# Nanobody design against an ArsR/SmtB family transcription factor

The target is an ArsR/SmtB family transcription factor from Micromonosporaceae.

Target sequence: MSRLTSPAEAGPNAAARWDATDDTDAVRIASMCKALGDPVRLRMLTTMATRGQVCVCDLVNASDLSGPTISYHLKVLREAGLVNCQRRGTWVYYWLMPTAVDQLAQCLAAVSARRAR

Starting nanobody, numbered sequentially along the chain: QVQLQESGGGLVQAGGSLRLSCAVSGSLSSILLMDWYRQAPGKQRELVASLRSGGRTRYADSVKGRFTITRDNAKNTVYLQMNSLKPEDTAVYYCHAFNVERGDDVEFVDYWGQGTQVTVSS

This is the structural model for those sequences.
């Protein structure tokens, strides 16, 4: 992101500017981080990444979690925009939203690059 | 939309056996998971056995090795075989199903039967 060169030269109020990225991206990134702040949801997301798509039936069969707990976690991931789902006949399938995950990864990579400076 | 009807409860002597049945309206093979719960007087309802659509089972520690959950998809029926029954198994047993509602929206739903009484005399 080539937009970051100007704020670094600001005076004592540079941190108060809040402009390392636009406000919409920060809200979205924070929402995604909150959704992934749970080991179950992180494991669900990585499973979807590895397999492309996952039937809810497989998530239920692979876990000792209750149905309501699984549905809660899936809802949190979906409301954060990290996953999407569709009924296909009998079963519901979930998949990772690559654009959302890439946006999160890019944000963290940018933070890391500034530290290395 | 899914209806569950338990049967097979009753009075049995300690050490005896009993098989509970749960008749399921619709296709049992399309339900995400089926459970048996029980509730003894003055106690909270507890999971007894769970059967996932992929065949994985789970049991409460207090019933492992004595109880078996199975299904017959052709009869749309889930069973709980209870062996070596103890007085502490006395409870109302509830069939429970967890699935997705029909329609384009993804909505998860719990279904409960009315329960069947199991009484184990010493």
């Amino acid at each position: 992101m080539s937009r970051l060169t100007s704020p670094a030269e600001a005076g004592p109020n540079a941190a108060a500017r809040w402009d390392a990225t636009d406000d919409t991206d920060a809200v979205r990134i924070a929402s995604m981080c909150k959704a992934l702040g749970d080991p179950v949801r992180l494991r669900m997301l990585t499973t979807m990444a590895t397999r492309g798509q996952v039937c809810v039936c497989d998530l239920v069969n692979a876990s000792d979690l209750s149905g309501p707990t699984i549905s809660y976690h899936l809802k949190v991931l979906r409301e954060a925009g990290l996953v999407n789902c569709q009924r296909r006949g009998t079963w519901v399938y979930y998949w990772l939203m690559p654009t959302a995950v890439d946006q999160l990864a890019q944000c963290l990579a940018a933070v890391s690059a500034r530290r290395a400076r | 939309q899914v209806q569950l009807q338990e049967s097979g409860g009753g009075l049995v002597q300690a050490g005896g056996s009993l098989r509970l049945s749960c008749a399921v309206s619709g296709s049992l093979s399309s339900i995400l998971l089926m459970d048996w719960y029980r509730q003894a007087p003055g106690k909270q309802r507890e999971l007894v056995a769970s059967l996932r659509s992929g065949g994985r089972t789970r049991y409460a520690d207090s019933v492992k090795g004595r109880f078996t959950i199975t299904r017959d998809n052709a009869k749309n029926t889930v069973y709980l075989q209870m062996n070596s029954l103890k007085p502490e198994d006395t409870a109302v047993y509830y069939c429970h199903a967890f699935n997705v509602e029909r329609g384009d929206d993804v909505e998860f739903v719990d279904y409960w039967g009315q329960g069947t009484q199991v009484t184990v005399s010493s």

All structures here were generated by a model, and every effect on binding is a prediction from those structures, not a measurement.

## Trial 1: G103S + F108M

With G103S + F108M in CDR3, computed binding went down. Ser103 gained a backbone hydrogen bond to target Arg87, which the glycine had only grazed, and Met108 kept the phenylalanine's contacts with target Val56 and Ser71. Elsewhere, binder Gly55 lost its hydrogen bond to target Asn61, and binder Val100 lost contact with target Val92. Flexible methionine may fill the site less well than an aromatic ring, but the two changes could not be judged separately. The starting design remained the baseline.

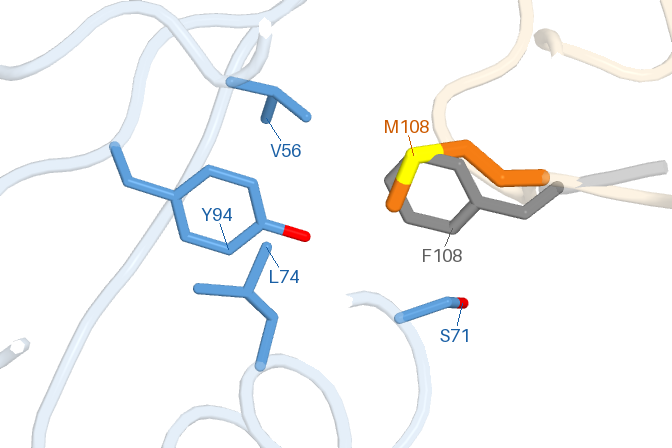
F108M near Val56, Ser71, Leu74 and Tyr94, with the old side chain gray, the new one orange and target residues blue. The close-ups each come from a single predicted structure, whose polar contacts are dashed; a bond that most other predictions lack is treated as absent in the text.

## Trial 2: G103Y

G103Y on its own reduced predicted binding. Like glycine, the tyrosine only brushed target Arg87, so its ring added bulk without finding a partner. The contacts do not explain the drop, though the loop may need glycine's backbone freedom here.

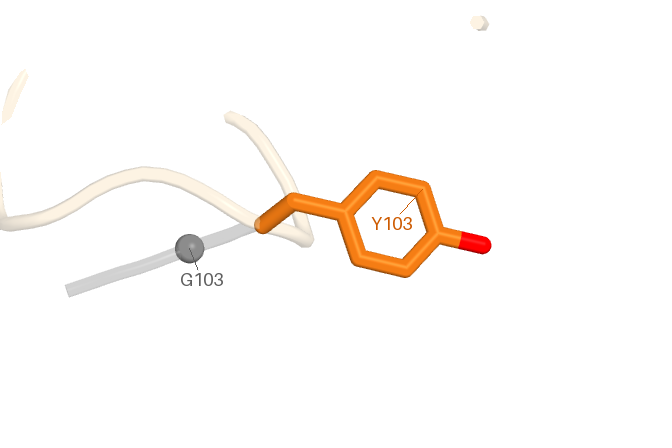
G103Y, with no target residue near enough to be drawn.

## Trial 3: G54D + R56F

Computed binding fell sharply with G54D + R56F in CDR2. In the baseline, both residues hydrogen-bonded to target Asn61 through their backbones, and Arg56 formed a salt bridge with target Asp64. The variant could not be placed reliably on the target. Removing a positive charge and adding a negative one near Asp64 is a plausible cause, although neither change was tested alone.

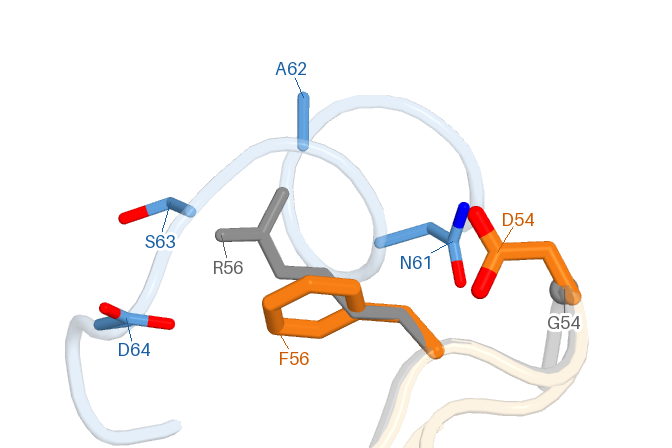
G54D + R56F laid onto the earlier design's pose, beside target Asn61, Ala62, Ser63 and Asp64.

## Trial 4: E101K

Predicted binding was essentially unchanged by E101K in CDR3. Both glutamate and lysine hydrogen-bonded to target Arg87 through the main chain, which probably explains why reversing the side chain's charge mattered so little. The baseline kept Glu101.

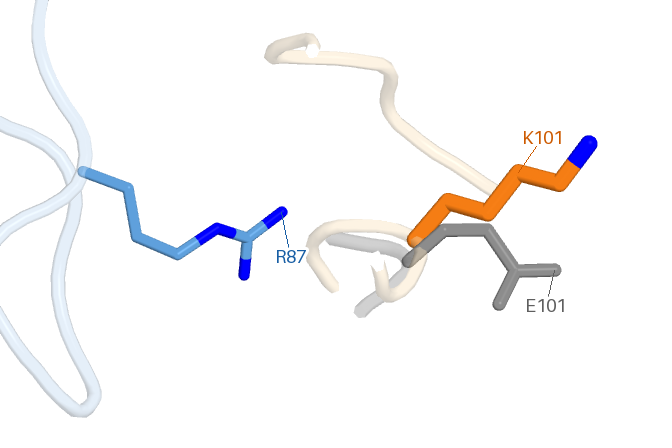
E101K next to target Arg87.

## Trial 5: R56H

R56H brought computed binding down. Histidine still lay against target Asn61, but lacked the arginine's backbone hydrogen bond to it and the salt bridge to target Asp64. Binder Gly55 also lost its bond to Asn61, while binder Arg58 traded a hydrogen bond to the Asp64 backbone for a salt bridge. Being shorter and mostly neutral, histidine seems a poor substitute beside this acidic loop.

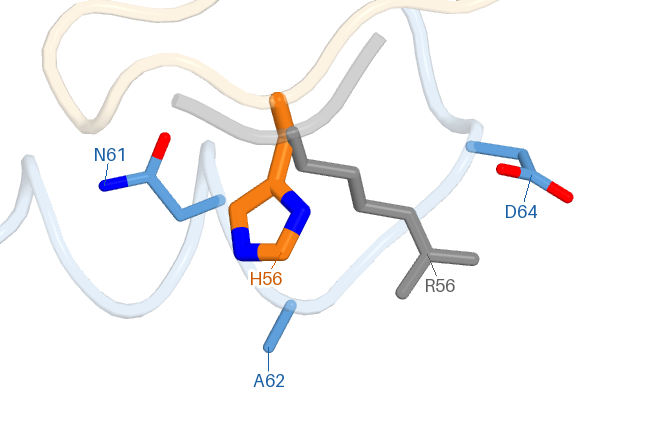
R56H with target Asn61, Ala62 and Asp64.

## Trial 6: F98I

F98I in CDR3 greatly reduced predicted binding. Phe98 had rested against target Gly67 and Pro68, and with isoleucine the model found no dependable binding arrangement. Glycine and proline offer a surface that suits a flat ring, and a branched aliphatic side chain probably cannot cover it in the same way.

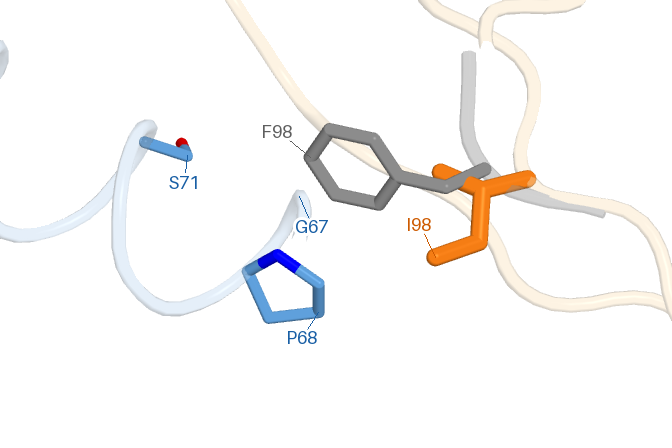
F98I near target Gly67, Pro68 and Ser71.

## Trial 7: F98R

With F98R, computed binding dropped steeply. The modelled complex was again too uncertain to read new contacts from. Arginine has the reach that isoleucine lacks, but it brings a charge to the uncharged Gly67 and Pro68 patch of the target. Together, these trials suggested that neither hydrophobicity nor length could replace the ring.

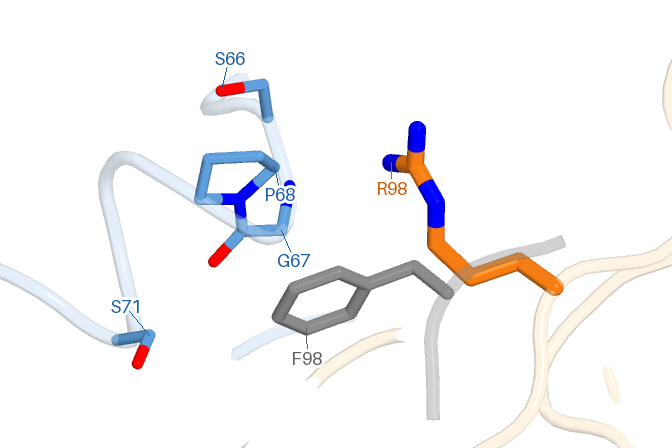
F98R near target Ser66, Gly67, Pro68 and Ser71.

## Trial 8: L32Y

L32Y in CDR1 improved predicted binding. Tyrosine retained the leucine's contacts with target Val56, Cys57 and Trp91, and added a hydrogen bond to the backbone of target Val92. Its ring plausibly serves the hydrophobic patch while its hydroxyl reaches the strand alongside. CDR3 contacts shifted too: binder Glu107 formed a salt bridge with target Arg78, and binder Phe108 met target Val92 as Val100 left it. This variant became the baseline.

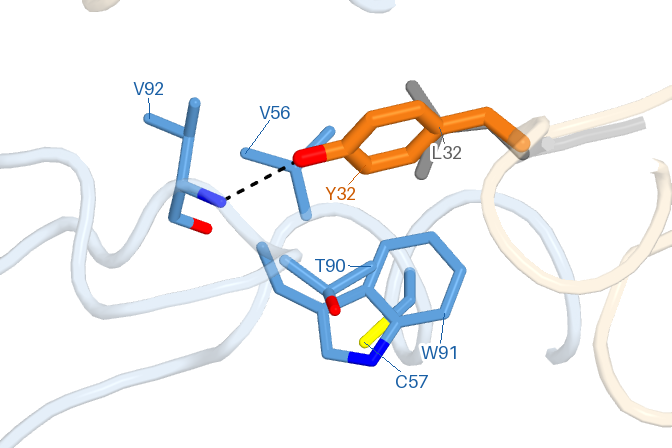
L32Y among target Val56, Cys57, Thr90, Trp91 and Val92.

## Trial 9: S53F + G103R

The pair S53F + G103R, in CDR2 and CDR3, lowered computed binding. Phe53 settled against target Trp91, which the serine had only skimmed. However, Arg103 made no lasting contact, whereas Gly103 in this baseline had a backbone hydrogen bond to target Arg87. Binder Gly55 also lost its bond to target Asn61. Repulsion between the arginines may have contributed, but the effect of Phe53 alone stayed unknown.

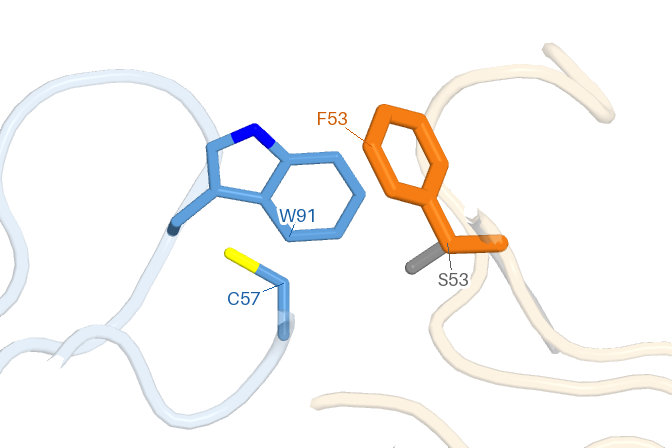
S53F beside target Cys57 and Trp91.

## Trial 10: S29N + R52E

Predicted binding was much reduced by S29N + R52E. Ser29 in CDR1 had been at the fringe of target Trp91. Arg52 in CDR2 had lain against target Val60 and Asn61 and hydrogen-bonded to the backbone of Val60, Ser63 and Leu65. No trustworthy complex emerged for the variant. Glutamate cannot donate hydrogen bonds to backbone carbonyls and could repel target Asp64, making it the likelier cause, though it was not isolated.

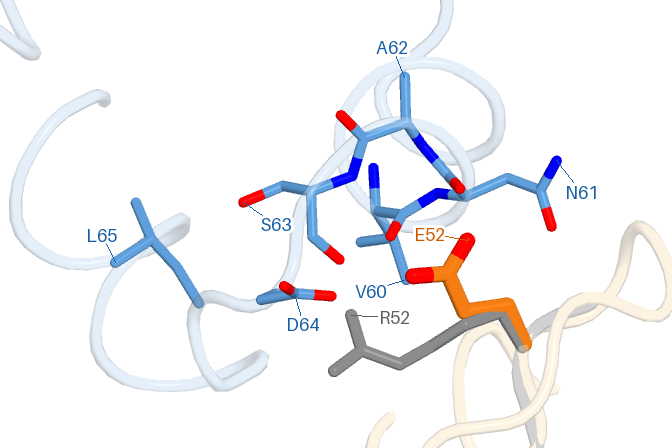
R52E laid onto the earlier design's pose, beside target residues Val60 through Leu65.

## Trial 11: G54T

Computed binding went down with G54T. Threonine touched target Asn61 and hydrogen-bonded to it, but the backbones of binder residues 54, 55 and 56 no longer made their original bonds to that residue. Binder Arg56 and Arg58 also rearranged their contacts. Glycine probably permits a tight turn around Asn61 that a branched side chain disturbs.

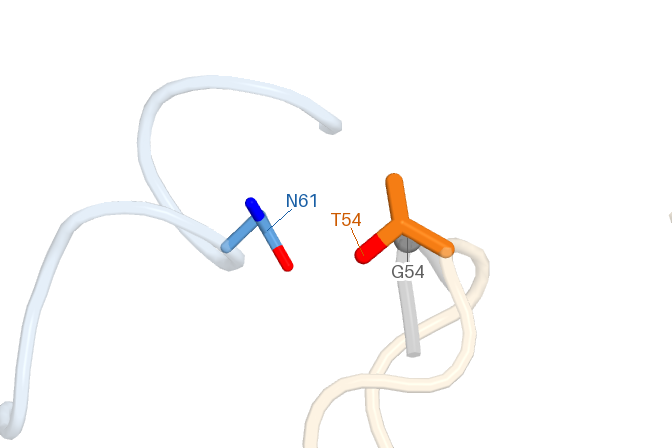
G54T next to target Asn61.

## Trial 12: L33I

Computed binding went up with L33I in CDR1. Isoleucine contacted target Val60 just as leucine had, while binder Arg56 gained a hydrogen bond to the backbone of target Ala62 and a contact with Ser63. The different branching may have seated the neighboring loop better, but the contacts at position 33 do not themselves explain the gain. Ile33 joined Tyr32 in the baseline.

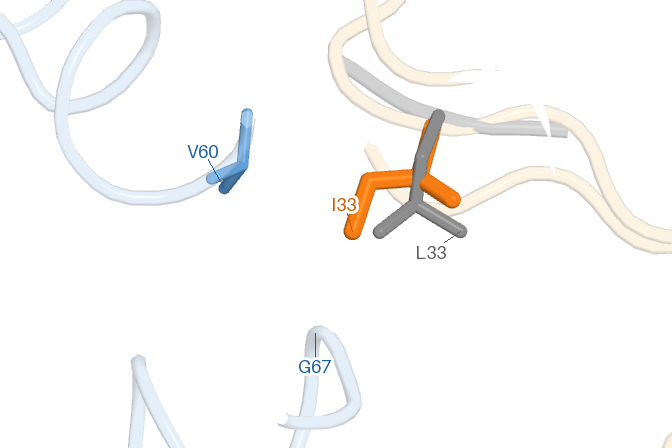
L33I near target Val60 and Gly67.

## Trial 13: R102Q

R102Q in CDR3 left predicted binding about where it was. Both side chains had only marginal contact with target Arg87, so there was apparently little to lose or gain. Arg102 stayed in the baseline.

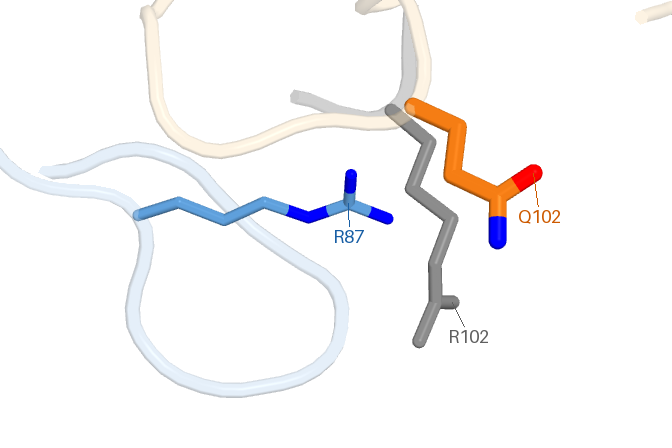
R102Q near target Arg87.

## Trial 14: V106W + D110T

Predicted binding was improved by V106W + D110T in CDR3. Trp106 kept the valine's contacts with target Cys85 and Val92 and reached Arg87 in place of Gln86. Thr110 sat against target Pro68, which the aspartate had hardly reached, and binder Glu101 regained its backbone bond to Arg87. A broad indole could cover the strand surface better, and a neutral threonine could suit proline better than a carboxylate does. Either might account for the gain, and both were carried forward.

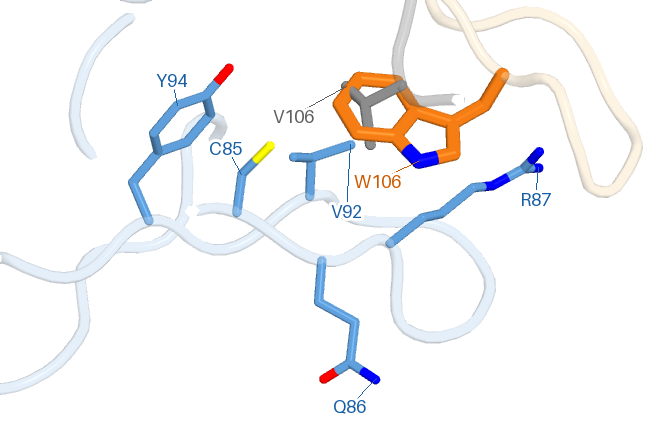
V106W against target Cys85, Gln86, Arg87, Val92 and Tyr94.

## Trial 15: R52Q + R56K

R52Q + R56K caused a large drop in computed binding. Arg52 had hydrogen-bonded to the backbone of target Val60, Ser63, Asp64 and Leu65, and Arg56 had paired with the charge of Asp64. The variant's position on the target was left unresolved. Glutamine stays polar and lysine stays positive, but neither has arginine's flat array of hydrogen-bond donors, which may be needed at one or both positions.

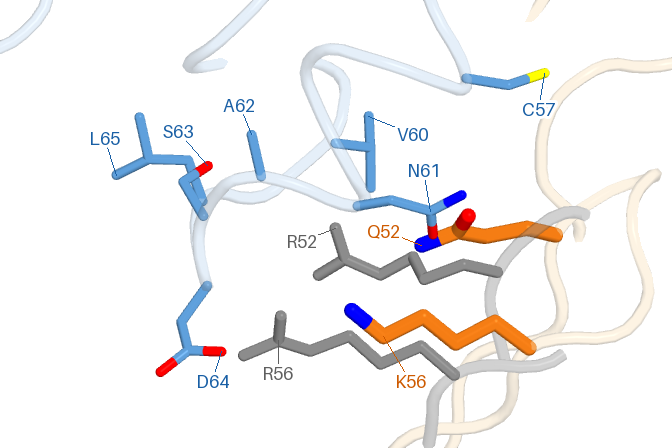
R52Q + R56K near target Cys57 and residues Val60 through Leu65.

## Trial 16: F98Y + V100P

After F98Y + V100P, predicted binding was far lower. Tyr98 hydrogen-bonded to target Ser71 and the Gly67 backbone, but lost the phenylalanine's contact with Pro68. Pro100 made a backbone bond to target Arg87 and gave up the valine's contact with Val92. Binder Phe108 also came away from target Val56 and Val92. The new polar bonds apparently did not repay the lost hydrophobic contacts, though either change could have shifted CDR3.

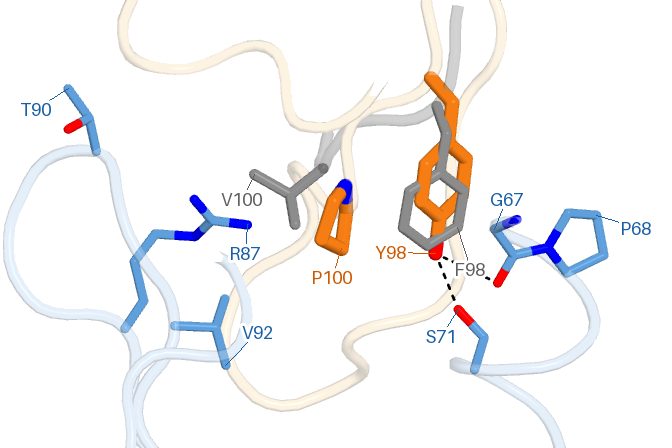
F98Y + V100P with target Gly67, Pro68, Ser71, Arg87, Thr90 and Val92.

## Trial 17: Y32Q

Y32Q sent computed binding down sharply. Tyr32 had contacted target Val56, Cys57, Val60 and Trp91 while hydrogen-bonding to the Val92 backbone, and glutamine yielded no convincing complex. Since leucine had also been accommodated here, hydrophobic bulk looks like the basic requirement, with tyrosine's hydrogen bond a bonus.

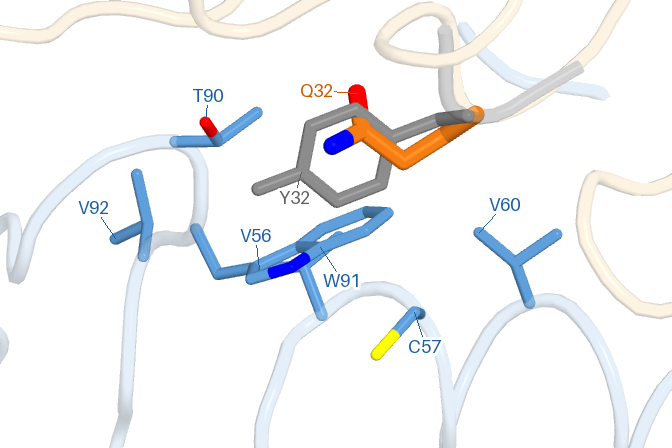
Y32Q among target Val56, Cys57, Val60, Thr90, Trp91 and Val92.

## The final design

The best design came from trial 14 and carried L32Y + L33I + V106W + D110T. Its predicted binding was greatly improved over the start, and its interface was modelled with confidence.

Final sequence: QVQLQESGGGLVQAGGSLRLSCAVSGSLSSIYIMDWYRQAPGKQRELVASLRSGGRTRYADSVKGRFTITRDNAKNTVYLQMNSLKPEDTAVYYCHAFNVERGDDWEFVTYWGQGTQVTVSS

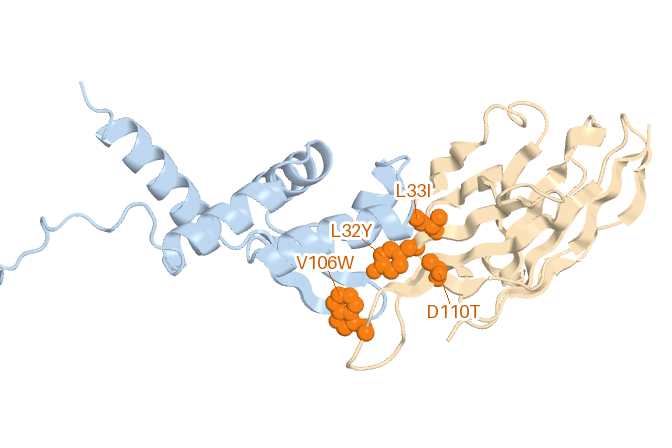
The whole final complex, with the target pale blue, the binder pale orange and side chains that differ from the start as orange spheres.

## What this target wants from a binder

In CDR1, the predictions favor tyrosine at position 32, covering the target's Val56, Cys57, Val60 and Trp91 patch and bonding to the Val92 backbone. At position 33 they favor isoleucine over leucine against target Val60.

In CDR2, they favor Arg52 for the target backbone between Val60 and Leu65, Arg56 for target Asp64, and a glycine turn around target Asn61. Binder Arg58 also paired with Asp64 in the final model, and Gly55 bonded to Asn61, but neither was varied.

In CDR3, they favor Phe98 over target Gly67 and Pro68, and the combination of Trp106 on the target's strands with Thr110 at Pro68. Val100 and Phe108 supplied further hydrophobic contact, and Gly103 fared better than every variant that replaced it. Positions 101 and 102 tolerated the charge changes tried.

The predictions argue against glutamine at 32, non-aromatic residues at 98, side chains at 54, and removing positive charge or adding negative charge near target Asp64. Extra hydrogen bonds tended not to help when existing backbone bonds or hydrophobic contacts were lost along the way.